The target is a Cupin type-2 domain-containing protein from Pseudomonadota.

Target sequence: MRPEYGVLVCRLLEHLPKPVATGFGTSIVEVVPGGAVDLHSHHEHELWVLISGSGLFEADGQTTPVTGTMLFYIAPHQMHAIRNTDPEISLNFLSMWWD

Starting antibody Fv, numbered sequentially along each chain: VH: EVQLVESGGGLVQPGGSLRLSCAASGFKIKFLYINWVRQAPGKGLEWVGEIESKRGGSTTHYAESVKGRFTISRDDSKNSLYLQMNSLKTEDTAVYYCARRVYVLIRGGPYKGGLDPWGQGTTVTVSS VL: DIVMTQTPLSLSVTPGQPASISCKSSQSVVDSDGNTYLNWVLQKPGQSPQRLIYEVSNRASGVPDRFSGSGSGTDFTLKISRVEAEDVGVYYCMQLLELITFGQGTKLEIK

Computed backbone of the complex, before any changes:
């Protein structure tokens, strides 16, 4: 993957040795230092599982520091964001989404 | 706090040159795409150009109106971006802003989210 | 180059009344991934531009819910359900599919 916007994504299920019909999608997401996934919403359910790095998670006007391994559930149409506040280290998480 | 601060504006004669600076704080510009946007007096916003992140190859892009005359560069050690303006014309008179590109994530893919933050701007006047 | 055309270029609104601004692109601003690269930017008097709406309809952080965006393909609309005094300024639509281009701007005034 080449970084284009300060977020790198690797979609995981398409790399399996054989197709699996799961009913959900999943990606590894890298937010570069000082980067962000800005505030937005969508109709899909989503989980974010923090792998490494630190930052700030925002949802519904509330900000939560992100450290270590953490899980965030994002409901349909819930406004959410995450910001990498580290000047040197990428923020990495697993994203899973479904209808 | 994430900020961008422009400087280096001033009065210059047609045909002259000027270098603008954009200093970043709260993030490192080498990791992100930064844009220049200008606004002539009483007029709307006009995109000037963009520099890509270091991982993106530091590639620059320009509006046709400034191509060949303006050059964007970055000094990672000073966390600063520059706009070198050569062969200035009276129509280059404007307030010049720098702005950071942001994005959103939908269905596991990054989508362009616009420009945020914007600097306060620096004024360039090109007149005889 | 994708040209963005706004109408009207000037709008005078009684406080509490709705406002609507149209933006039309010279070609589709929808990418092959199905997403639409259309933003709205607000510049209040004496201030720098600020992000208002991204991806057609999503409000940026801190933007009141009286602002809404809609549209598809080449035709887009920004609506303010009840205009307030603080909403005065110039509204720009902006495409970012192919580089960046702005509309001419729509000046919103209170009468």
């Amino acid at each position: 993957m080449r970084p284009e916007y300060g977020v790198l994504v690797c979609r995981l299920l398409e790399h399996l040795p054989k197709p699996v019909a799961t009913g959900f999608g999943t990606s590894i997401v890298e937010v570069v230092p000082g980067g962000a996934v800005d505030l937005h919403s969508h109709h899909e359910h989503e989980l974010w599982v923090l792998i490494s790095g630190s930052g700030l998670f925002e949802a519904d006007g509330q900000t939560t520091p992100v450290t270590g391994t953490m899980l965030f559930y994002i409901a349909p149409h819930q406004m959410h964001a995450i910001r990498n506040t580290d000047p040197e280290i990428s923020l990495n998480f697993l994203s899973m989404w479904w209808d | 706090e994430v900020q961008l601060v422009e400087s280096g504006g001033g009065l210059v004669q047609p045909g002259g040159s000027l270098r603008l600076s954009c200093a970043a704080s709260g993030f490192k510009i080498k990791f992100l795409y930064i844009n220049w946007v200008r606004q002539a007096p009483g007029k709307g916003l006009e995109w000037v150009g963009e520099i890509e992140s270091k991982r993106g190859g530091s590639t620059t892009h320009y509006a046709e109106s400034v191509k060949g005359r303006f050059t964007i560069s970055r000094d990672d050690s000073k966390n600063s971006l520059y706009l070198q303006m050569n062969s200035l014309k009276t129509e280059d008179t404007a307030v010049y802003y720098c702005a950071r590109r942001v994005y959103v994530l939908i269905r596991g893919g990054p989508y362009k989210g616009g420009l945020d933050p914007w600097g306060q701007g620096t004024t360039v006047t090109v007149s005889s | 180059d994708i040209v963005m055309t706004q109408t009207p270029l000037s709008l005078s609104v009684t406080p509490g009344q709705p406002a609507s601004i149209s933006c039309k692109s010279s070609q589709s601003v929808v990418d092959s991934d199905g997403n639409t690269y259309l933003n709205w930017v607000l510049q209040k008097p004496g201030q720098s531009p600020q992000r208002l709406i991204y991806e057609v309809s999503n409000r940026a952080s801190g933007v009141p819910d009286r602002f809404s965006g809609s549209g598809s393909g080449t035709d887009f609309t920004l609506k303010i359900s009840r205009v307030e005094a603080e909403d005065v300024g110039v509204y720009y639509c902006m495409q970012l599919l192919e580089l960046i281009t702005f509309g001419q701007g729509t000046k919103l005034e209170i009468k």

All structures and binding outcomes here are computed predictions, not laboratory measurements.

## Step 1: heavy 31, light 60

With heavy F to Y at position 31 and light A to H at position 60, predicted affinity stands above that of the start, and both changes are kept. The start has no reliable pose for comparing contacts. Heavy Y31 now rests against target V32 and P33, while light H60 only grazes target L39.

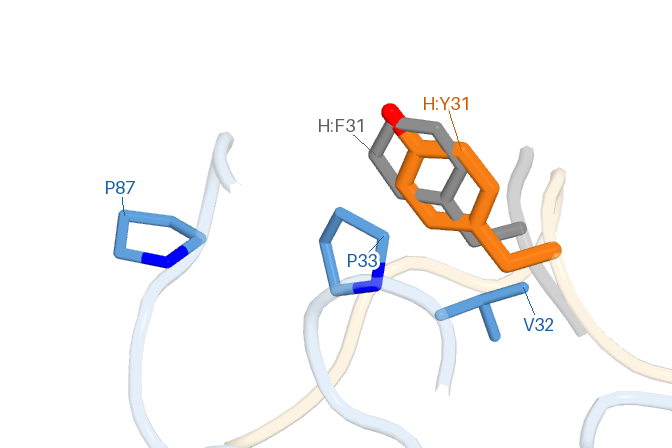
Heavy F to Y at position 31, with the old side chain gray, the new one orange, and target V32, P33 and P87 blue. In every panel, a dashed line is a polar contact in that particular model; only those that persist from model to model count as bonds in the text.

## Step 2: heavy 105 and 112

Changing heavy L to H at position 105 and K to V at position 112 decreases predicted binding. Heavy H105 keeps the backbone hydrogen bond to target H40 and reaches target E46 and W97, but gives up leucine's packing against target V29, W48 and F93. That hydrophobic cluster probably suits a polar ring poorly. Either residue at heavy 112 contacts target Y5.

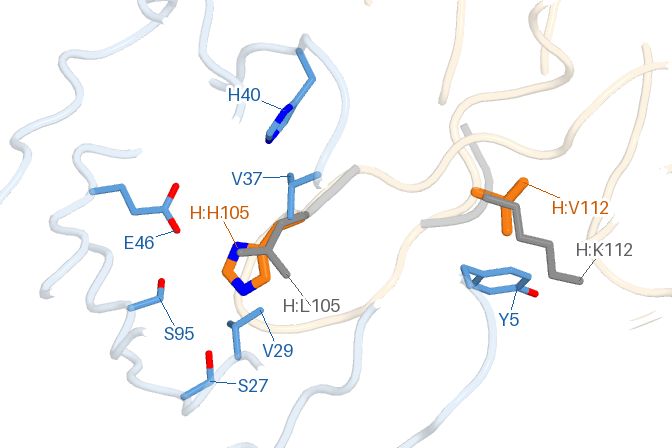
Heavy L to H at position 105 and K to V at position 112, with target Y5, V29, H40 and E46.

## Step 3: heavy 102, 104 and 110

For binding, heavy V to I at position 102, V to T at position 104 and P to E at position 110 are predicted to be strongly detrimental. No dependable pose emerges. Previously, the valines lie against target D38 and the proline against target Y5 and V9, where a charge may be unwelcome.

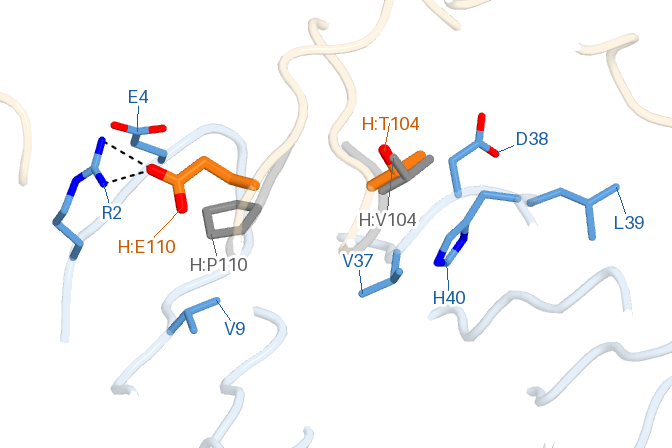
Heavy V to T at position 104 and P to E at position 110, with target E4, V9, D38 and H40.

## Step 4: heavy 32, 55 and 105

After heavy L to F at position 32, R to K at position 55 and L to G at position 105, predicted affinity falls far below that of the best design so far. The binder cannot be placed reliably. Glycine has no side chain to fill the target's hydrophobic cluster, and lysine may not reproduce the salt bridge from heavy R55 to target E30.

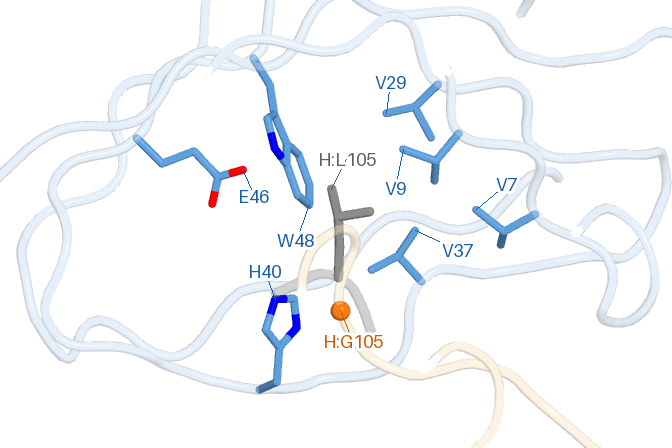
Heavy L to G at position 105, with target V29, H40 and W48.

## Step 5: heavy 103, 108 and 110

Heavy Y to W at position 103, G to E at position 108 and P to M at position 110 bring a large decrease in computed binding, with no trustworthy pose. Beforehand, the backbones of heavy Y103 and G108 hydrogen-bond to target D38 and S27, respectively. Three larger side chains may not fit that arrangement of CDR-H3, the third heavy-chain binding loop.

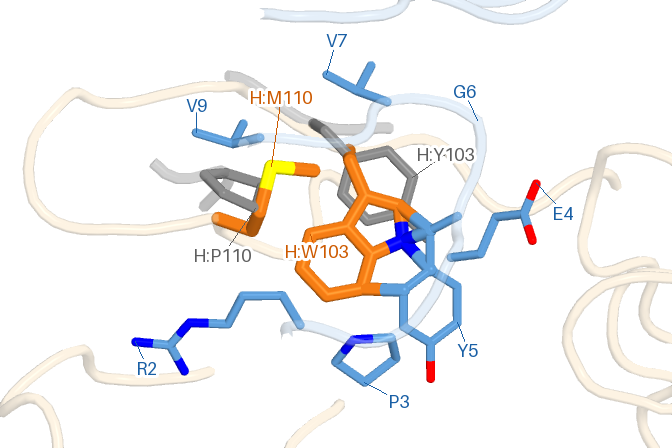
Heavy Y to W at position 103 and P to M at position 110, with target Y5, G6, V7 and V9.

## Step 6: heavy 103 and 112

Heavy Y to P at position 103 and K to L at position 112 are predicted to benefit binding, and both carry forward. Heavy P103 loses contact with target G6 but retains target Y5 and V7 and the backbone pairing with target D38. Proline restricts the backbone, so it may hold the loop in a suitable shape. Heavy L112 still meets target Y5, as heavy R101 now does, and heavy S53 gains a hydrogen bond to target E4.

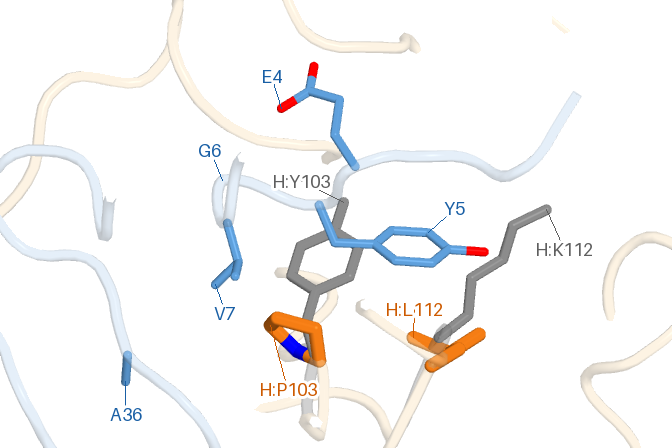
Heavy Y to P at position 103 and K to L at position 112, with target Y5, G6 and V7.

## Step 7: heavy 102, 111 and 112

With heavy V to N at position 102, Y to R at position 111 and L to K at position 112, modelled affinity rises above that of the best design so far. All three are kept. Heavy N102 stays against target D38 but leaves target A36, heavy R111 loses tyrosine's hydrogen bond to target R2, and the restored lysine still meets target Y5. Heavy I106 gains packing with target H42, while light D33 loses its salt bridge to target R2. These contacts do not readily explain the improvement.

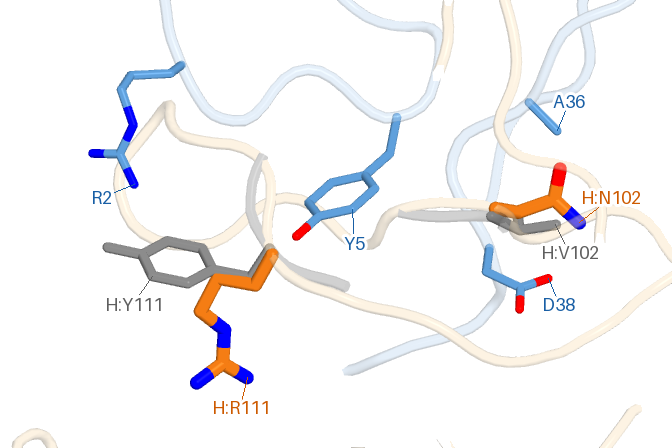
Heavy V to N at position 102 and Y to R at position 111, with target R2, Y5, A36 and D38.

## Step 8: heavy 28 and 56, light 60

Heavy K to R at position 28, heavy G to L at position 56 and light H to Y at position 60 lower predicted binding. Heavy R28 preserves the salt bridge to target E88, heavy L56 reaches target P3, and light Y60 hydrogen-bonds to target D38. These apparent gains leave the decline unexplained.

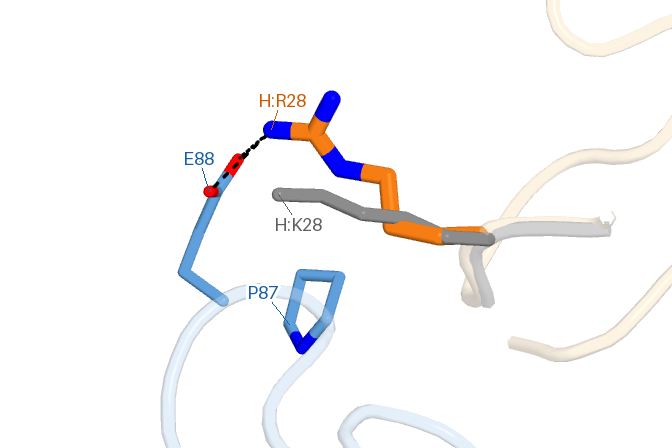
Heavy K to R at position 28, with target P87 and E88.

## Step 9: heavy 103, 107 and 109

Heavy P to Y at position 103, R to S at position 107 and G to K at position 109 are very harmful to modelled binding. Heavy S107 hydrogen-bonds to target E44 but cannot replace arginine's salt bridge there. Heavy Y103 keeps the backbone pairing with target D38, and heavy K109 makes little contact. Lost charge pairing and lost rigidity may both contribute.

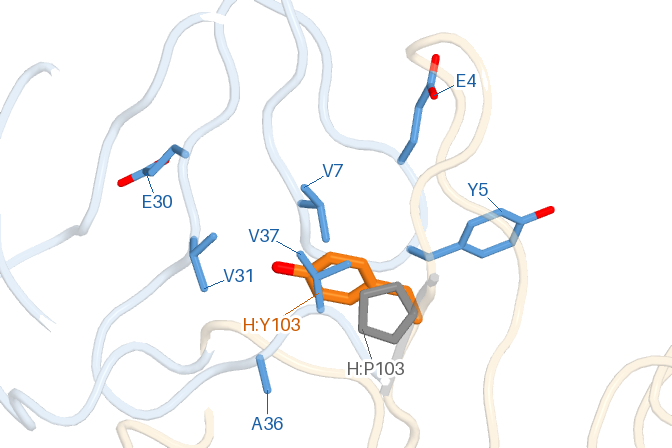
Heavy P to Y at position 103, with target Y5, V7, A36 and V37.

## Step 10: heavy 31 and 100

After heavy Y to M at position 31 and R to D at position 100, expected affinity stands far below that of the best design so far, and the pose is uncertain. The changes remove the ring lying against target V32 and P33 and the arginine bonded to the backbone of target G34. Aspartate is shorter and oppositely charged, making it an unlikely substitute.

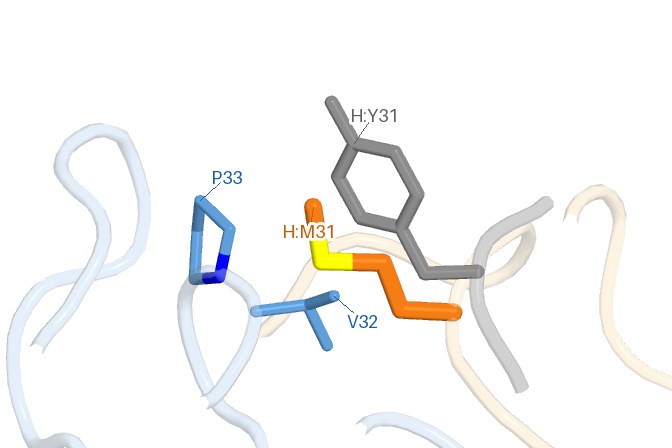
Heavy Y to M at position 31, overlaid on the earlier design's pose, with target V32 and P33.

## Step 11: heavy 105, light 60

Heavy L to P at position 105 and light H to K at position 60 sharply decrease predicted binding, leaving no reliable pose. Light H60 only brushes target L39, so the proline is the likelier cause. It lacks both leucine's reach toward the hydrophobic cluster and a backbone NH.

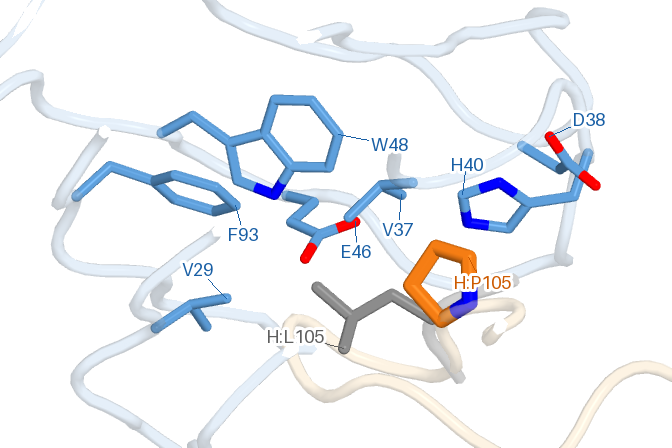
Heavy L to P at position 105, with target V29, H40, W48 and F93.

## Step 12: heavy 106 and 114

As far as binding goes, heavy I to P at position 106 and G to A at position 114 are predicted to be highly detrimental. Isoleucine's packing against target H42 dwindles to a glancing contact, and proline may also strain this part of the loop. Heavy 114 remains at the fringe of target D38.

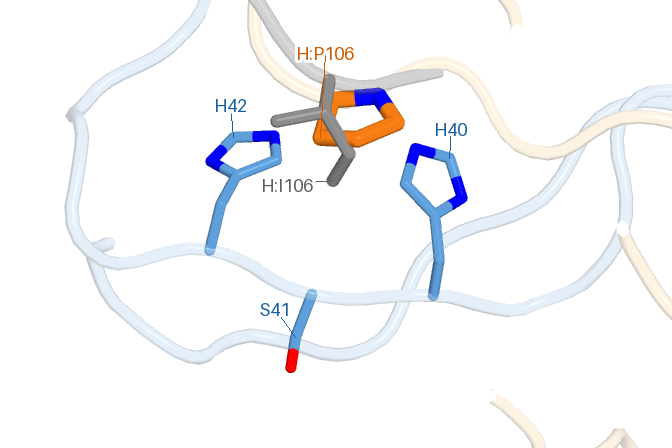
Heavy I to P at position 106, with target H40, S41 and H42.

## Step 13: heavy 31 and 107

With heavy Y to V at position 31 and R to H at position 107, computed affinity lies far below that of the best design so far. Heavy V31 gains a backbone hydrogen bond with target G6 but loses target P33. Heavy H107 trades the salt bridge to target E44 for a hydrogen bond and loses target R11 and W97. As with serine, the site appears to miss arginine's length and charge.

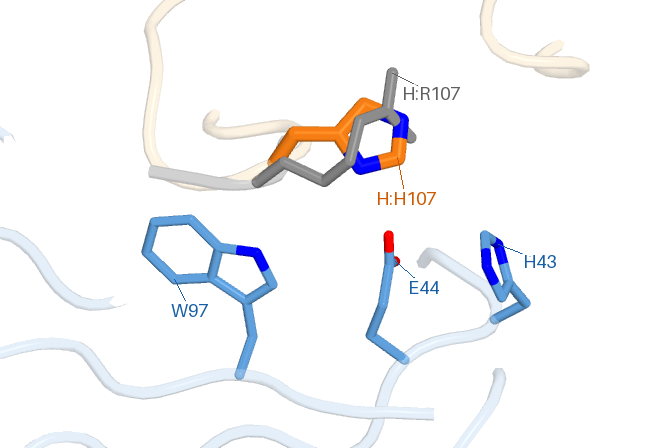
Heavy R to H at position 107, with target H43, E44 and W97.

## Step 14: heavy 103, 110 and 114

Heavy P to M at position 103, P to F at position 110 and G to N at position 114 reduce predicted binding. Heavy M103 loses target V7, heavy F110 leaves target V9 and reaches target V29 and V37, and heavy N114 stays peripheral. Removing two prolines may loosen the loop more than the new packing repays.

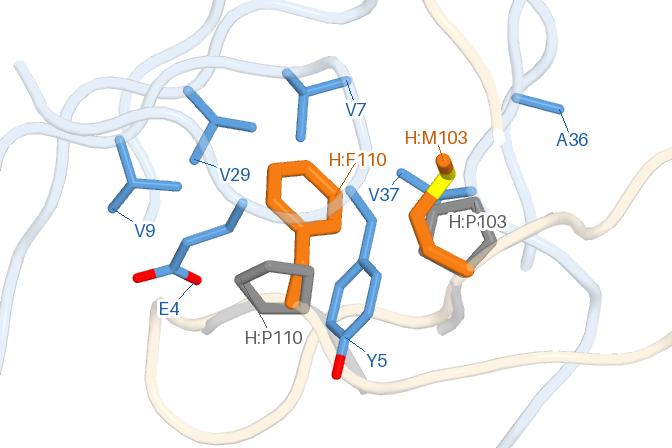
Heavy P to F at position 110 and P to M at position 103, with target Y5, V7, V29 and V37.

## Step 15: heavy 103 and 110

Heavy P to Y at position 103 and P to R at position 110 are expected to harm binding greatly. Heavy Y103 retains the backbone pairing with target D38 but loses packing against target Y5 and V7. Heavy R110 contacts those two residues while leaving target E4 and V9. Again, proline's rigidity may be what is missing.

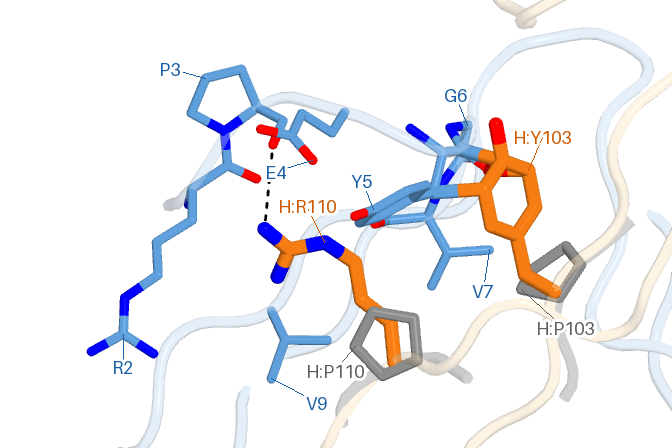
Heavy P to R at position 110 and P to Y at position 103, with target E4, Y5, V7 and V9.

## Step 16: heavy 27 and 105, light 61

After heavy F to M at position 27, heavy L to N at position 105 and light S to M at position 61, predicted affinity is far below that of the best design so far. The pose shifts, and polar heavy N105 loses the hydrophobic cluster, plausibly the main cost. Heavy M27 still meets target G34, while light M61 exchanges a hydrogen bond to target E58 for contact with target L39.

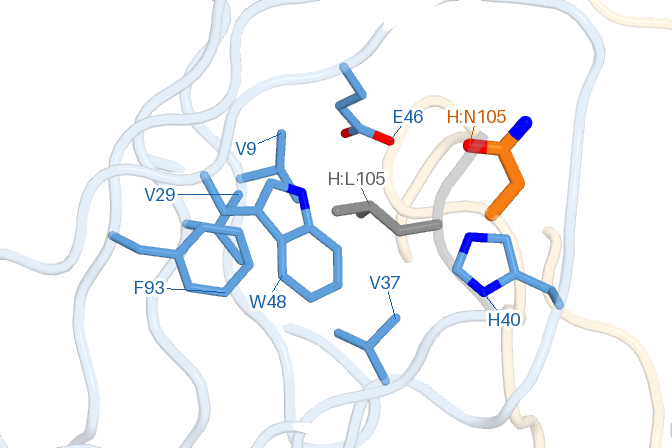
Heavy L to N at position 105, with target V29, H40, W48 and F93.

## Step 17: heavy 104, 105 and 114

Heavy V to Q at position 104, L to F at position 105 and G to A at position 114 produce a large drop in modelled binding. Heavy F105 lies against target V9 instead of the cluster, suggesting that shape matters as well as hydrophobicity. Heavy Q104 hydrogen-bonds to the backbone of target D38, but heavy P103 loses its own pairing there. Heavy A114 makes no lasting contact.

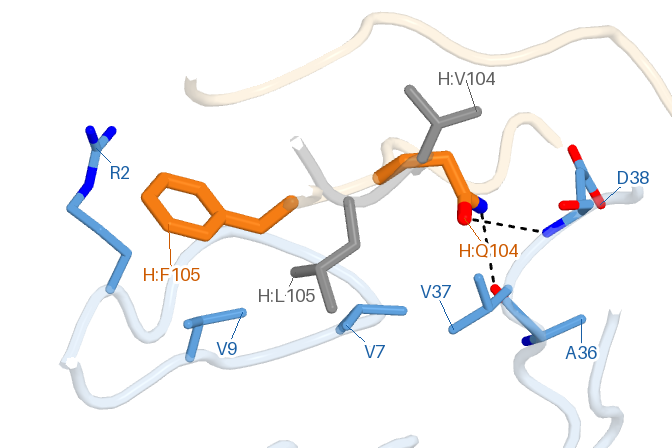
Heavy L to F at position 105 and V to Q at position 104, with the old binder overlaid on the new pose beside target V9, V37 and D38.

## The design and what the target wants

The best design overall comes from step 7: VH: EVQLVESGGGLVQPGGSLRLSCAASGFKIKYLYINWVRQAPGKGLEWVGEIESKRGGSTTHYAESVKGRFTISRDDSKNSLYLQMNSLKTEDTAVYYCARRNPVLIRGGPRKGGLDPWGQGTTVTVSS VL: DIVMTQTPLSLSVTPGQPASISCKSSQSVVDSDGNTYLNWVLQKPGQSPQRLIYEVSNRHSGVPDRFSGSGSGTDFTLKISRVEAEDVGVYYCMQLLELITFGQGTKLEIK

It differs from the start at heavy Y31, N102, P103 and R111 and light H60. It is predicted to bind far better than the start, with moderate confidence in the interface.

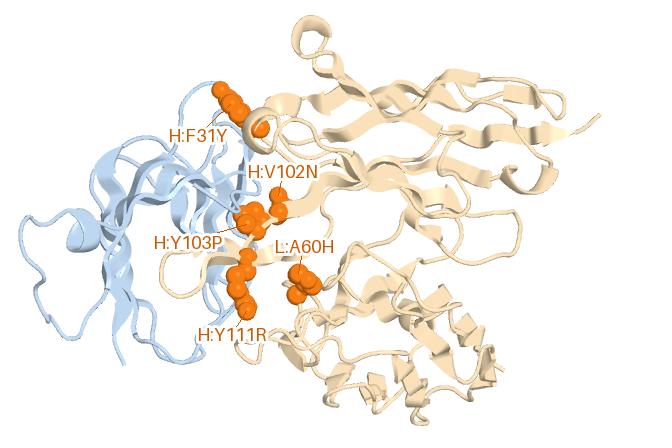
The final complex, with the target pale blue, the binder pale orange and side chains that differ from the start as orange spheres.

Every step combines changes, so preferences at single positions are inferences. The predictions favor an interface centered on CDR-H3, with leucine at heavy 105 against target V29, W48 and F93. Beside it, they favor branched hydrophobic residues at heavy 104 and 106, against target H40 and H42, and a long, positive arginine at heavy 107 for target E44 and W97. Prolines at heavy 103 and 110 suit the stretch around target V7.

Around that core, the favored design has aromatic heavy Y31 against target V32 and P33, heavy R100 bonded to target G34, and heavy K28 paired with target E88. Light R51, Y54 and S61 add polar contacts to target D38, the target backbone at L39 and H40, and target E58, respectively.

The predictions disfavor combinations that put a polar residue, an aromatic ring, glycine or proline at heavy 105. The same holds for those that put proline at heavy 106, shorten heavy R107, reverse the charge at heavy 100 or replace heavy P103 or P110, even when new contacts appear in exchange.